# A nanobody against a bacterial P-II protein

The starting design was a nanobody set against a largely helical face of its target, a bacterial nitrogen regulatory protein of the P-II family. Its CDR1 and CDR2 lay along the target's Glu71 to Arg78. CDR3 reached the target's Arg16, Gln17, Tyr76, Asp79 and Phe80, while framework residues met Arg16, Gln20 and Lys23.

Target sequence: MKRKLLTVITEQALERQLVQCIKAAGAHGYTITEARGEGQRGVRNADFDQGANIRVEVVCEANVAQQISEELHRRYFRDFAMVLYLSDVEVLRPEKF

Starting nanobody: QVKLQESGGGLVQPGESLTLSCAVSVRLGSSDIAGWYRQAPGKQREMVASIDDEGHAIYLDSVKGRFTVSRDNTKNTVKLQMNSLKPEDTAIYYCNADFFRRNRIDEYWGQGTQVTVSS

Structure prediction before any mutation:
């Protein structure tokens, strides 16, 4: 069964807000891992204070992934470093997603 | 320093309406986000609605079409109009404001107001 994987890489300060948007869109779950990296876009004041970043992954239906992406872009993209991307994935146990 | 004061909670019957109001002690700016969360006994706090300075709102799926969040930046108030209330809406409702700062969000919460919809 095909689903979307939404991946968000952003500042750890946004963790609560990301989780709330994910839950409000009706996603069944998410995974957060710590992340480090470098980029030159996405923040109004992007001094990479070398603060912690997170990688949030959501496997969900395409409409849910789209809704989350649009909400995060509208609310946080201009003020925080954030990278979002969608991947196609095949899930082996689709009833969980 | 920043204080949020909720009002408007109470006991109602199914199908009735309530308006919750939240007074915010400082001005909400153009990047700040305000909203309402709720927590029923034994459950985690969940976002019910949130709204940005341009009036774009996000709603929990189960309240869409019944609840409307609004924000008056001149009066520094955030309101939640709750129509067609159901027993499942029974919870403590909290006002929230997220103030955007460099590299952080300063989160403020009210003390909560009880909404009870009789079963």
């Amino acid at each position: 069964m095909k689903r979307k994987l939404l991946t968000v890489i952003t500042e750890q300060a946004l963790e609560r807000q990301l989780v709330q948007c994910i839950k409000a869109a009706g996603a069944h779950g998410y995974t957060i891992t710590e992340a480090r990296g470098e980029g030159q876009r996405g923040v109004r004041n992007a001094d990479f204070d070398q603060g912690a970043n997170i990688r949030v992954e959501v496997v969900c239906e395409a409409n849910v992934a789209q809704q989350i992406s649009e909400e995060l872009h509208r609310r946080y993209f201009r003020d925080f470093a954030m990278v979002l991307y969608l991947s196609d994935v095949e899930v082996l146990r689709p009833e969980k997603f | 320093q920043v204080k949020l004061q909720e009002s408007g909670g109470g006991l109602v019957q199914p199908g009735e309406s309530l308006t919750l109001s939240c007074a915010v002690s400082v001005r909400l700016g153009s990047s700040d986000i305000a909203g309402w969360y709720r927590q029923a006994p034994g459950k985690q706090r969940e976002m019910v609605a949130s709204i940005d300075d341009e009036g774009h709102a996000i709603y929990l799926d189960s309240v869409k079409g019944r609840f409307t969040v609004s924000r008056d930046n001149t009066k520094n108030t955030v309101k939640l109009q709750m129509n067609s209330l159901k027993p499942e809406d029974t919870a403590i409702y909290y006002c929230n404001a997220d103030f955007f700062r460099r590299n952080r969000i300063d989160e403020y919460w009210g003390q909560g107001t009880q909404v009870t919809v009789s079963s």

Numbering runs sequentially along each chain, not by an antibody scheme. All structures and binding outcomes here are predictions, with no experimental affinity data behind them. Each design was made from the best one so far, called the parent, and compared with it.

## CDR3 and its partners in CDR1 and CDR2

The first design changed aspartate 98 to histidine and arginine 102 to isoleucine. Asp98 had formed a salt bridge with the target's Arg16 and a hydrogen bond to Gln17, and Arg102 had rested on Asn45. All told, the variant was predicted to bind more weakly. It had no reliable pose. Losing the acid beside Arg16 was a plausible cause, though the edits were not separated.

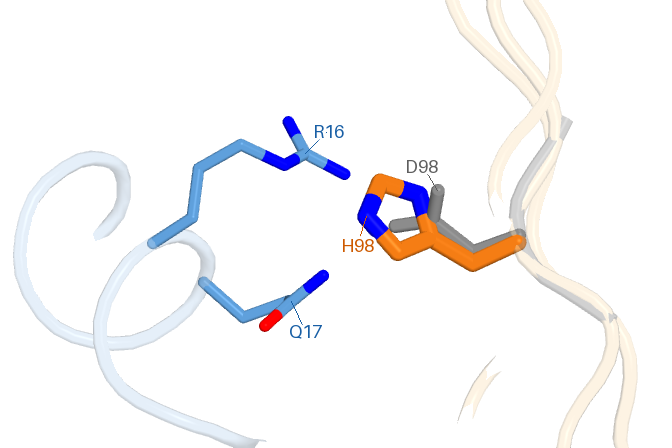
Aspartate 98 to histidine, overlaid on the parent's pose near Arg16 and Gln17, with the old side chain gray, the new one orange and target residues blue. These views use one predicted model apiece and draw its polar contacts as dashes; the text follows the consensus of the predictions, so the two can differ.

Isoleucine 58 to valine was paired with arginine 102 to tyrosine. Ile58 had lain against the target's Glu71 and Arg75, and Arg102 against Asn45. The design underperformed the parent in the prediction, and its placement was uncertain. A shorter residue 58 may have covered the helix less well, but either edit could have been responsible.

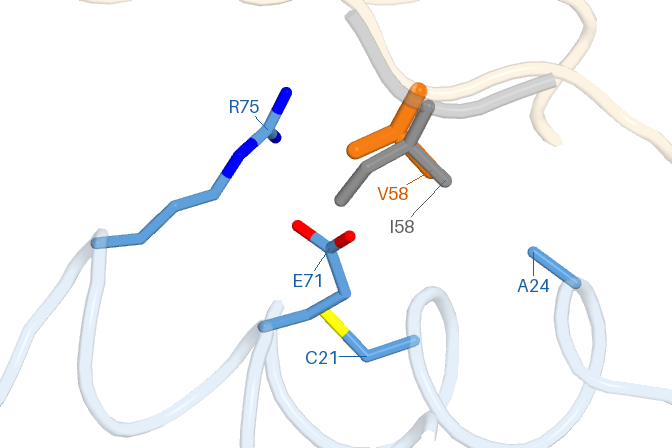
Isoleucine 58 to valine, with the target's Cys21, Ala24, Glu71 and Arg75.

Next came isoleucine 33 to lysine and asparagine 103 to aspartate. Ile33 had packed against the target's Arg75 and Tyr76, while Asn103 only grazed Glu11, Ala13 and Asn45. Of the two designs, the parent was the better predicted binder. The variant found no dependable pose, perhaps because each edit put a charge near a like one on the target, Arg75 or Glu11.

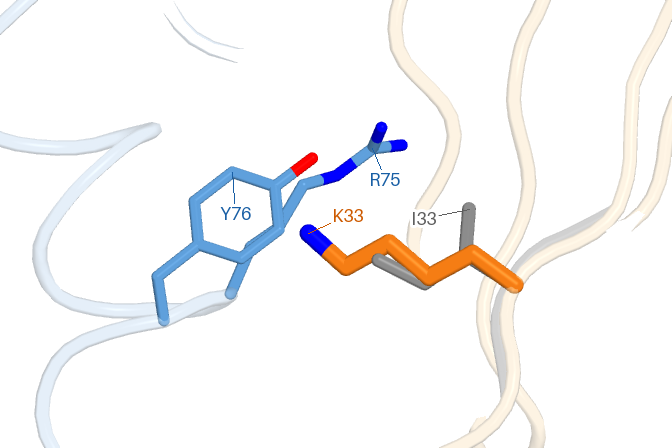
Isoleucine 33 to lysine, overlaid on the parent's pose beside the target's Arg75 and Tyr76.

Another design took arginine 104 to asparagine and glutamate 107 to aspartate. Arg104 had brushed the target's Ala13 and Phe80. Glu107 had packed and formed a salt bridge with Arg16, and hydrogen-bonded to Gln17. The pair was expected to leave binding about unchanged. Asn104 still skimmed Phe80 and Asp107 kept only the salt bridge, suggesting that charge mattered more than reach.

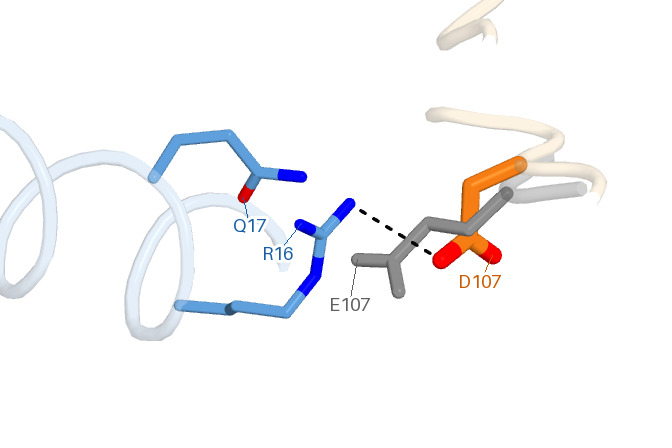
Glutamate 107 to aspartate, with the target's Arg16 and Gln17.

Histidine 56 to asparagine went in with arginine 102 to leucine. The old side chains had rested on the target's Arg74 and Asn45, respectively. Together the edits produced a predicted loss in binding. With no trustworthy pose, the loss could not be traced to either contact.

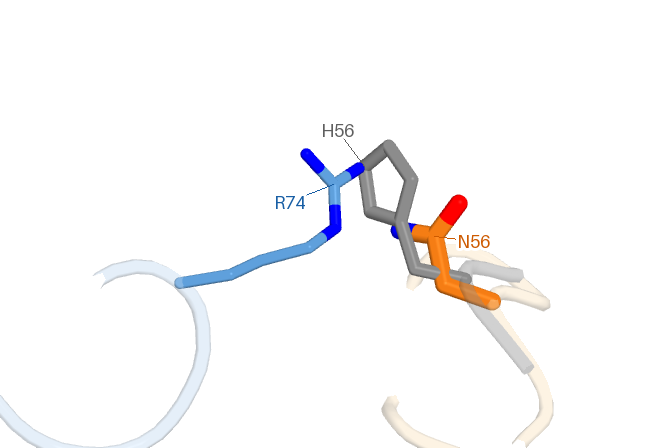
Histidine 56 to asparagine, beside the target's Arg74.

Histidine 56 to lysine was combined with glutamate 107 to threonine, altering residues that had engaged the target's Arg74 and its Arg16 and Gln17. Overall, modelled binding was weaker, and the pose was unresolved. Lysine may have been repelled by Arg74, and threonine had no charge to offer Arg16.

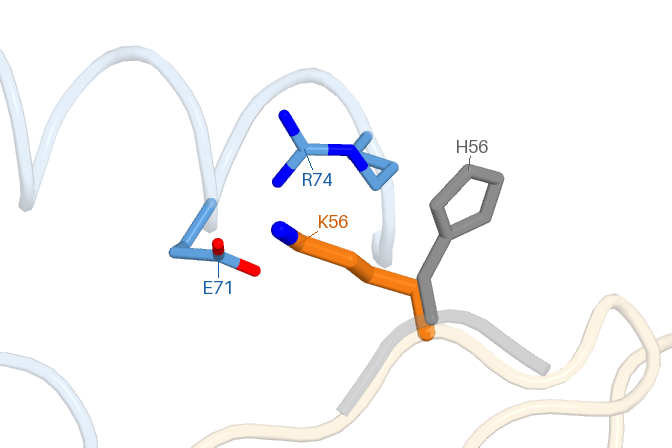
Histidine 56 to lysine, near the target's Glu71 and Arg74.

## CDR3 around the target's Tyr76 and Gln17

Phenylalanine 100 to isoleucine was tried alone. The ring had packed against the target's Tyr76, Asp79 and Phe80. The design far outperformed the parent in predicted binding and replaced it.

Ile100 touched the same residues, but contacts shifted elsewhere. The binder's Asn103 gained packing and a hydrogen bond with the target's Glu11, and Ile58 reached Ala24. Ser30 lost its backbone hydrogen bond to the target's Arg78, and Tyr37 and Glu107 lost packing on Gln20 and Arg16. The smaller side chain probably let the loop settle more comfortably.

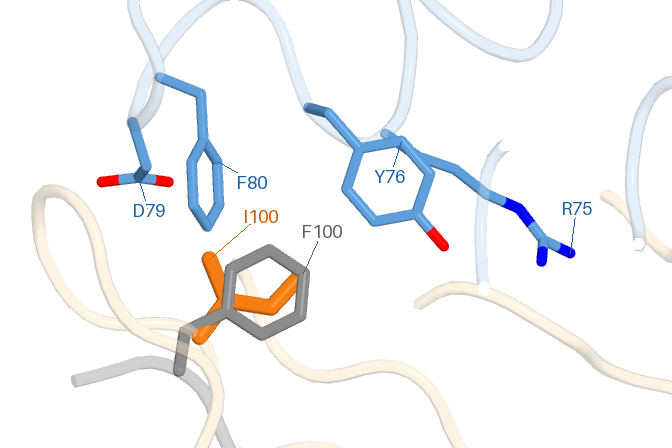
Phenylalanine 100 to isoleucine, with the target's Arg75, Tyr76, Asp79 and Phe80.

Aspartate 98 to glutamate lengthened the acid that had held the target's Arg16 and Gln17. Neither parent nor variant was clearly the better predicted binder. Glu98 kept those bonds and added one to the target's Tyr76, but the binder's Glu107 lost its bond to Gln17. Either acid seemed to serve.

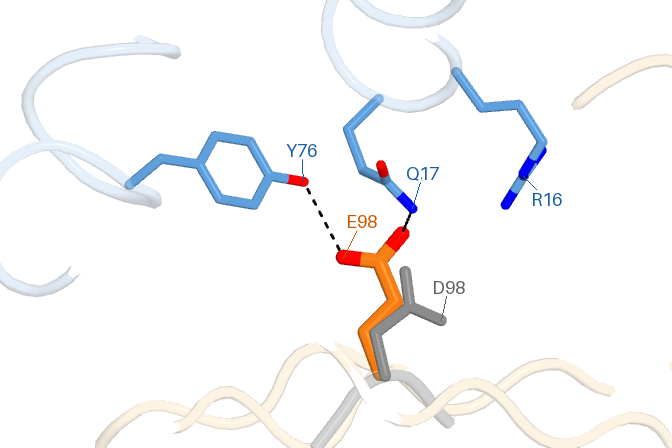
Aspartate 98 to glutamate, with the target's Arg16, Gln17 and Tyr76.

## The CDR3 tip and the edges of CDR1 and CDR2

Asparagine 103 to glycine removed a side chain that had packed and hydrogen-bonded with the target's Glu11. Computed binding was essentially unchanged. Gly103 kept the main-chain hydrogen bond with the target's Asp79, so the Glu11 contact appeared dispensable.

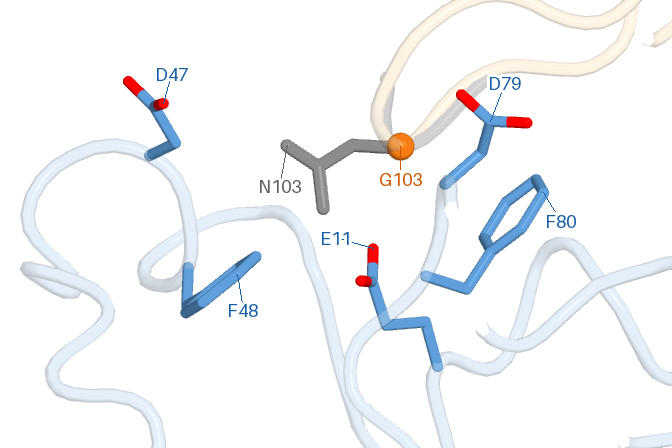
Asparagine 103 to glycine, near the target's Glu11, Asp79 and Phe80.

Tyrosine 59 to leucine altered a residue that had scarcely reached the target's Ala24. The edit produced no net change in predicted binding. Leu59 was equally peripheral, and gains at the target's Gln20 and Arg16 may have offset losses at Arg74, Cys21 and Ala24.

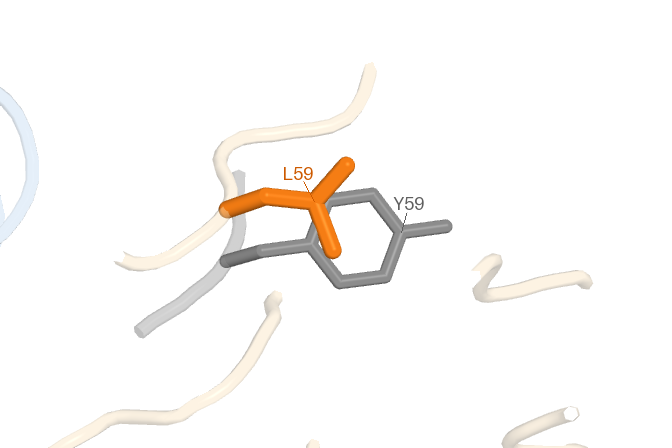
Tyrosine 59 to leucine, with no target residue close enough to draw.

Serine 31 to glycine accompanied asparagine 103 to serine. Ser31 had grazed the target's Arg78 and Asp79, while Asn103 had bonded to Glu11 and the Asp79 backbone. On balance, the variant was predicted to bind more strongly, and it became the parent. Ser103 kept both hydrogen bonds without packing on Glu11, and Gly31 brushed only Arg78. These contacts did not explain the gain or assign it to one edit.

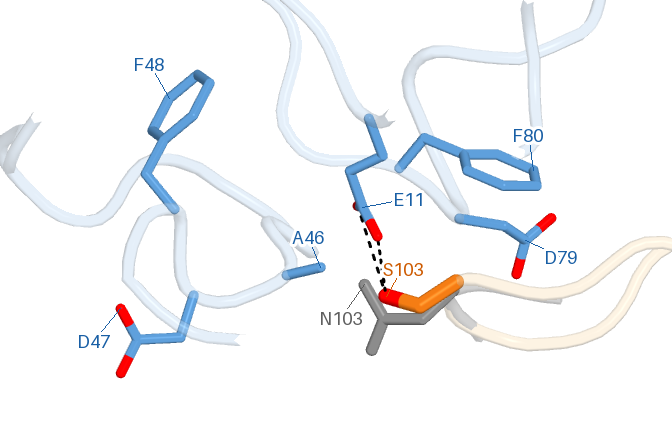
Asparagine 103 to serine, near the target's Glu11, Asp79 and Phe80.

Isoleucine 100 to tryptophan was joined by serine 103 to glycine. Ile100 had sat against the target's Tyr76 and Asp79, and Ser103 had bonded to Glu11 and Asp79. The design fell far below the parent in predicted binding and lacked a credible pose. Glycine 103 had been tolerated in an earlier parent, so the bulk of tryptophan was the likelier cause.

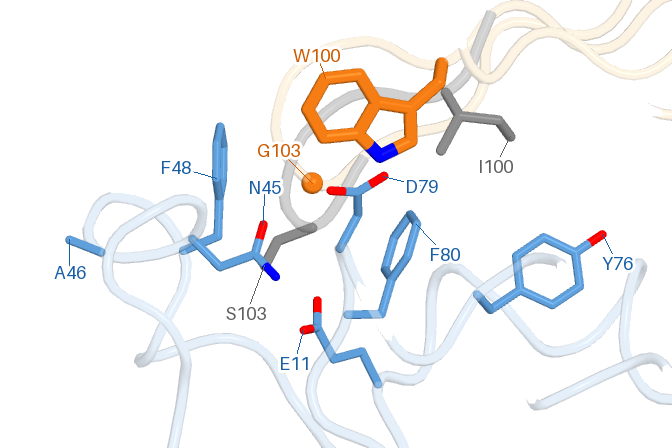
Isoleucine 100 to tryptophan and serine 103 to glycine, near the target's Glu11, Tyr76, Asp79 and Phe80.

Arginine 102 to lysine changed a residue that by then only skimmed the target's Asn45 and Asp79. The prediction favored neither design. Lys102 stayed loosely beside Asp79, consistent with a marginal position.

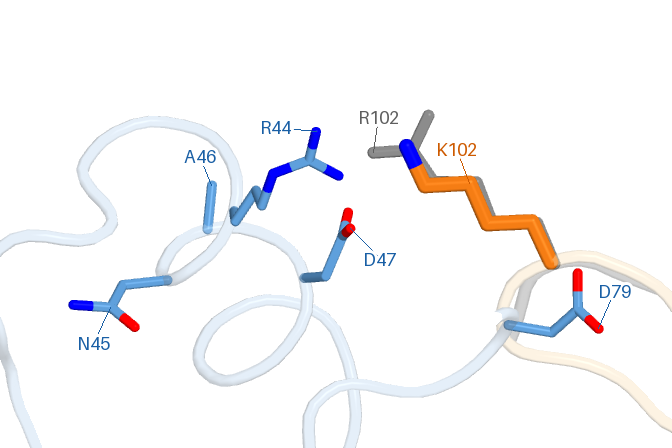
Arginine 102 to lysine, near the target's Asn45 and Asp79.

Arginine 102 to lysine was then combined with alanine 57 to proline, at a position just within reach of the target's Arg75. Binding was expected to stay about the same. Both new residues made only glancing contact. The binder's Asp52 no longer sat close to the like-charged Glu71 of the target, which may have balanced lost contacts with Arg74 and Cys21.

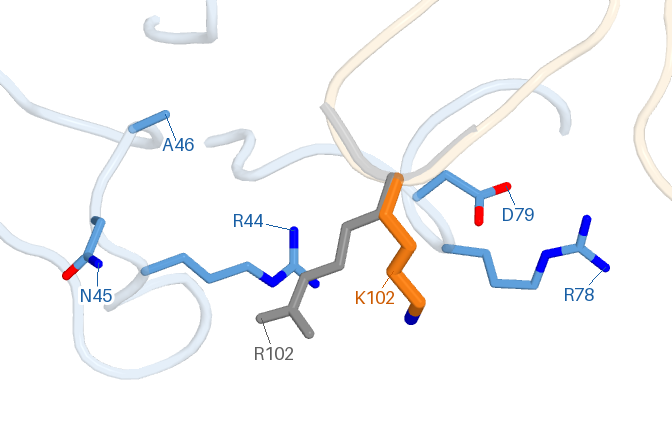
Arginine 102 to lysine, near the target's Asn45, Arg78 and Asp79.

Arginine 102 to histidine came with serine 103 to lysine. Arg102 had lain loosely by the target's Asn45 and Asp79, and Ser103 had bonded to Glu11 and Asp79. The pair brought no net change in modelled binding. His102 grazed Asp79, while Lys103 kept the backbone bond and formed a salt bridge with Glu11. If exposed to water, such a bridge might add little.

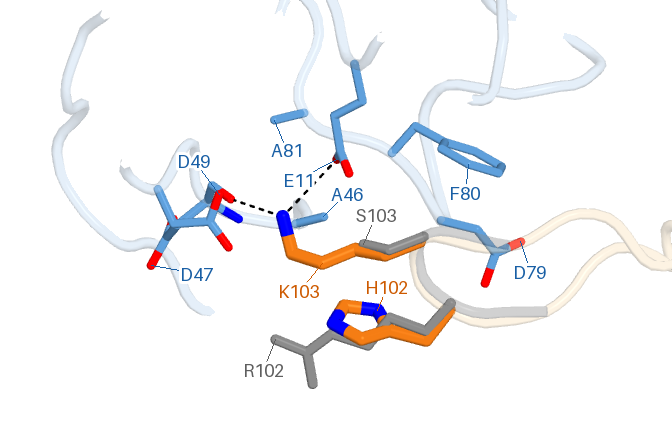
Serine 103 to lysine and arginine 102 to histidine, near the target's Glu11, Asp79 and Phe80.

## The faces of the target's helices

Isoleucine 105 to phenylalanine enlarged a residue that had packed against the target's Gln17 and Phe80. All told, predicted binding was weaker. The ring also reached the target's Ala13, Leu14 and Tyr76, but the wider contact may have come with crowding.

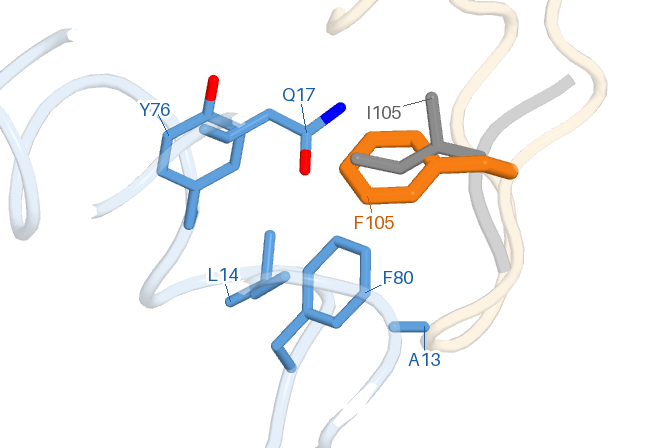
Isoleucine 105 to phenylalanine, among the target's Ala13, Leu14, Gln17, Tyr76 and Phe80.

Serine 50 to glutamine was paired with asparagine 96 to tyrosine. Ser50 had made hydrogen bonds with the target's Arg75, one involving backbone, and Asn96 had brushed Arg16. The design greatly underperformed the parent in the prediction, with no settled pose. Either larger side chain might have held the surfaces apart.

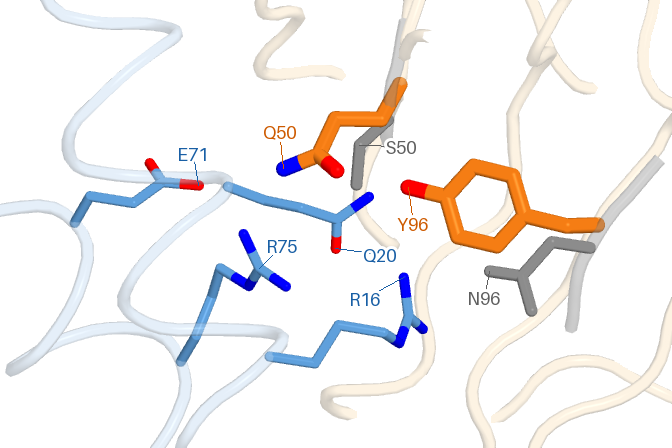
Serine 50 to glutamine and asparagine 96 to tyrosine, with the target's Arg16, Gln20, Glu71 and Arg75.

Serine 50 to threonine went in with isoleucine 58 to phenylalanine. Ser50 had bonded to the target's Arg75, and Ile58 had packed against Cys21, Ala24, Glu71 and Arg75. Of the two designs, the variant was the better predicted binder, and it was kept.

Thr50 still bonded to the target's Arg75, though the backbone bond was gone, and Phe58 lay across Cys21, Gln67 and Glu71. The binder's Met47 gained packing on Cys21 and Ala24, and its Gln44 bonded to Lys23. Tyr37 lost its bond to the target's Arg16, and Asp52 was no longer close to Glu71. Better seating on the helices was a plausible reason, but neither edit was tested alone.

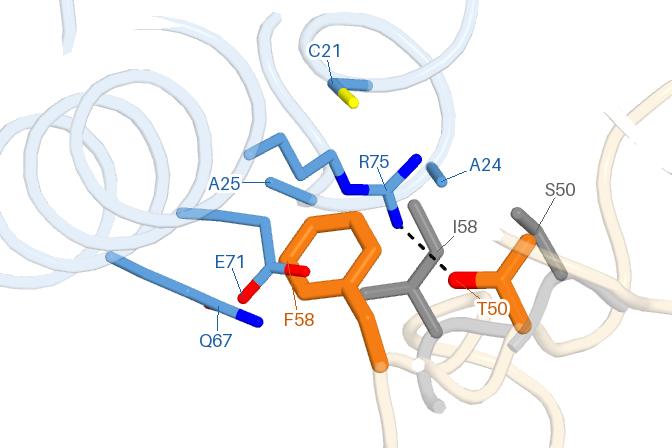
Isoleucine 58 to phenylalanine and serine 50 to threonine, with the target's Cys21, Ala24, Gln67, Glu71 and Arg75.

## The resulting interface

That design was the best overall, with a confidently modelled interface and far better predicted binding than the start. It carried Gly31, Thr50, Phe58, Ile100 and Ser103.

Final nanobody: QVKLQESGGGLVQPGESLTLSCAVSVRLGSGDIAGWYRQAPGKQREMVATIDDEGHAFYLDSVKGRFTVSRDNTKNTVKLQMNSLKPEDTAIYYCNADFIRRSRIDEYWGQGTQVTVSS

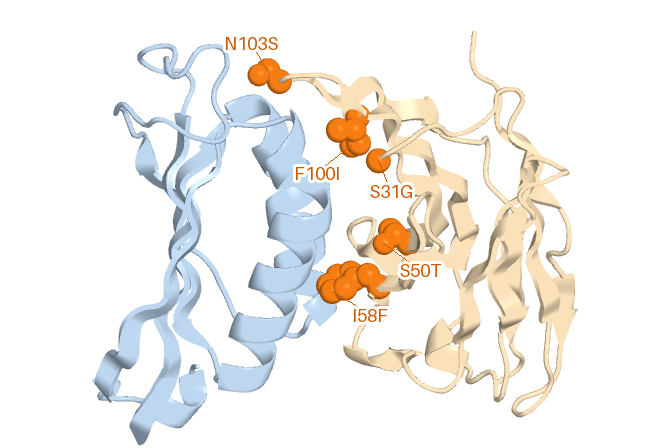
The final complex, with the target pale blue, the binder pale orange and side chains that differ from the start as orange spheres.

The predictions favored isoleucine at binder positions 100 and 105, against the target's Tyr76, Asp79 and Phe80. They favored acids of either length at 98 and 107, facing Arg16. Along the target's Glu71 to Arg75, they favored a small hydroxyl residue at 50 together with phenylalanine at 58, while Ile33 and His56 were retained. Position 103 accepted several side chains, with its backbone bonded to the target's Asp79.

The clearest thing to avoid was an aromatic ring at 100 or 105. Paired edits also cautioned against removing the acids, placing lysine beside the target's Arg74 or Arg75, enlarging 50 and 96 together, or putting a hydrophobic residue at 102.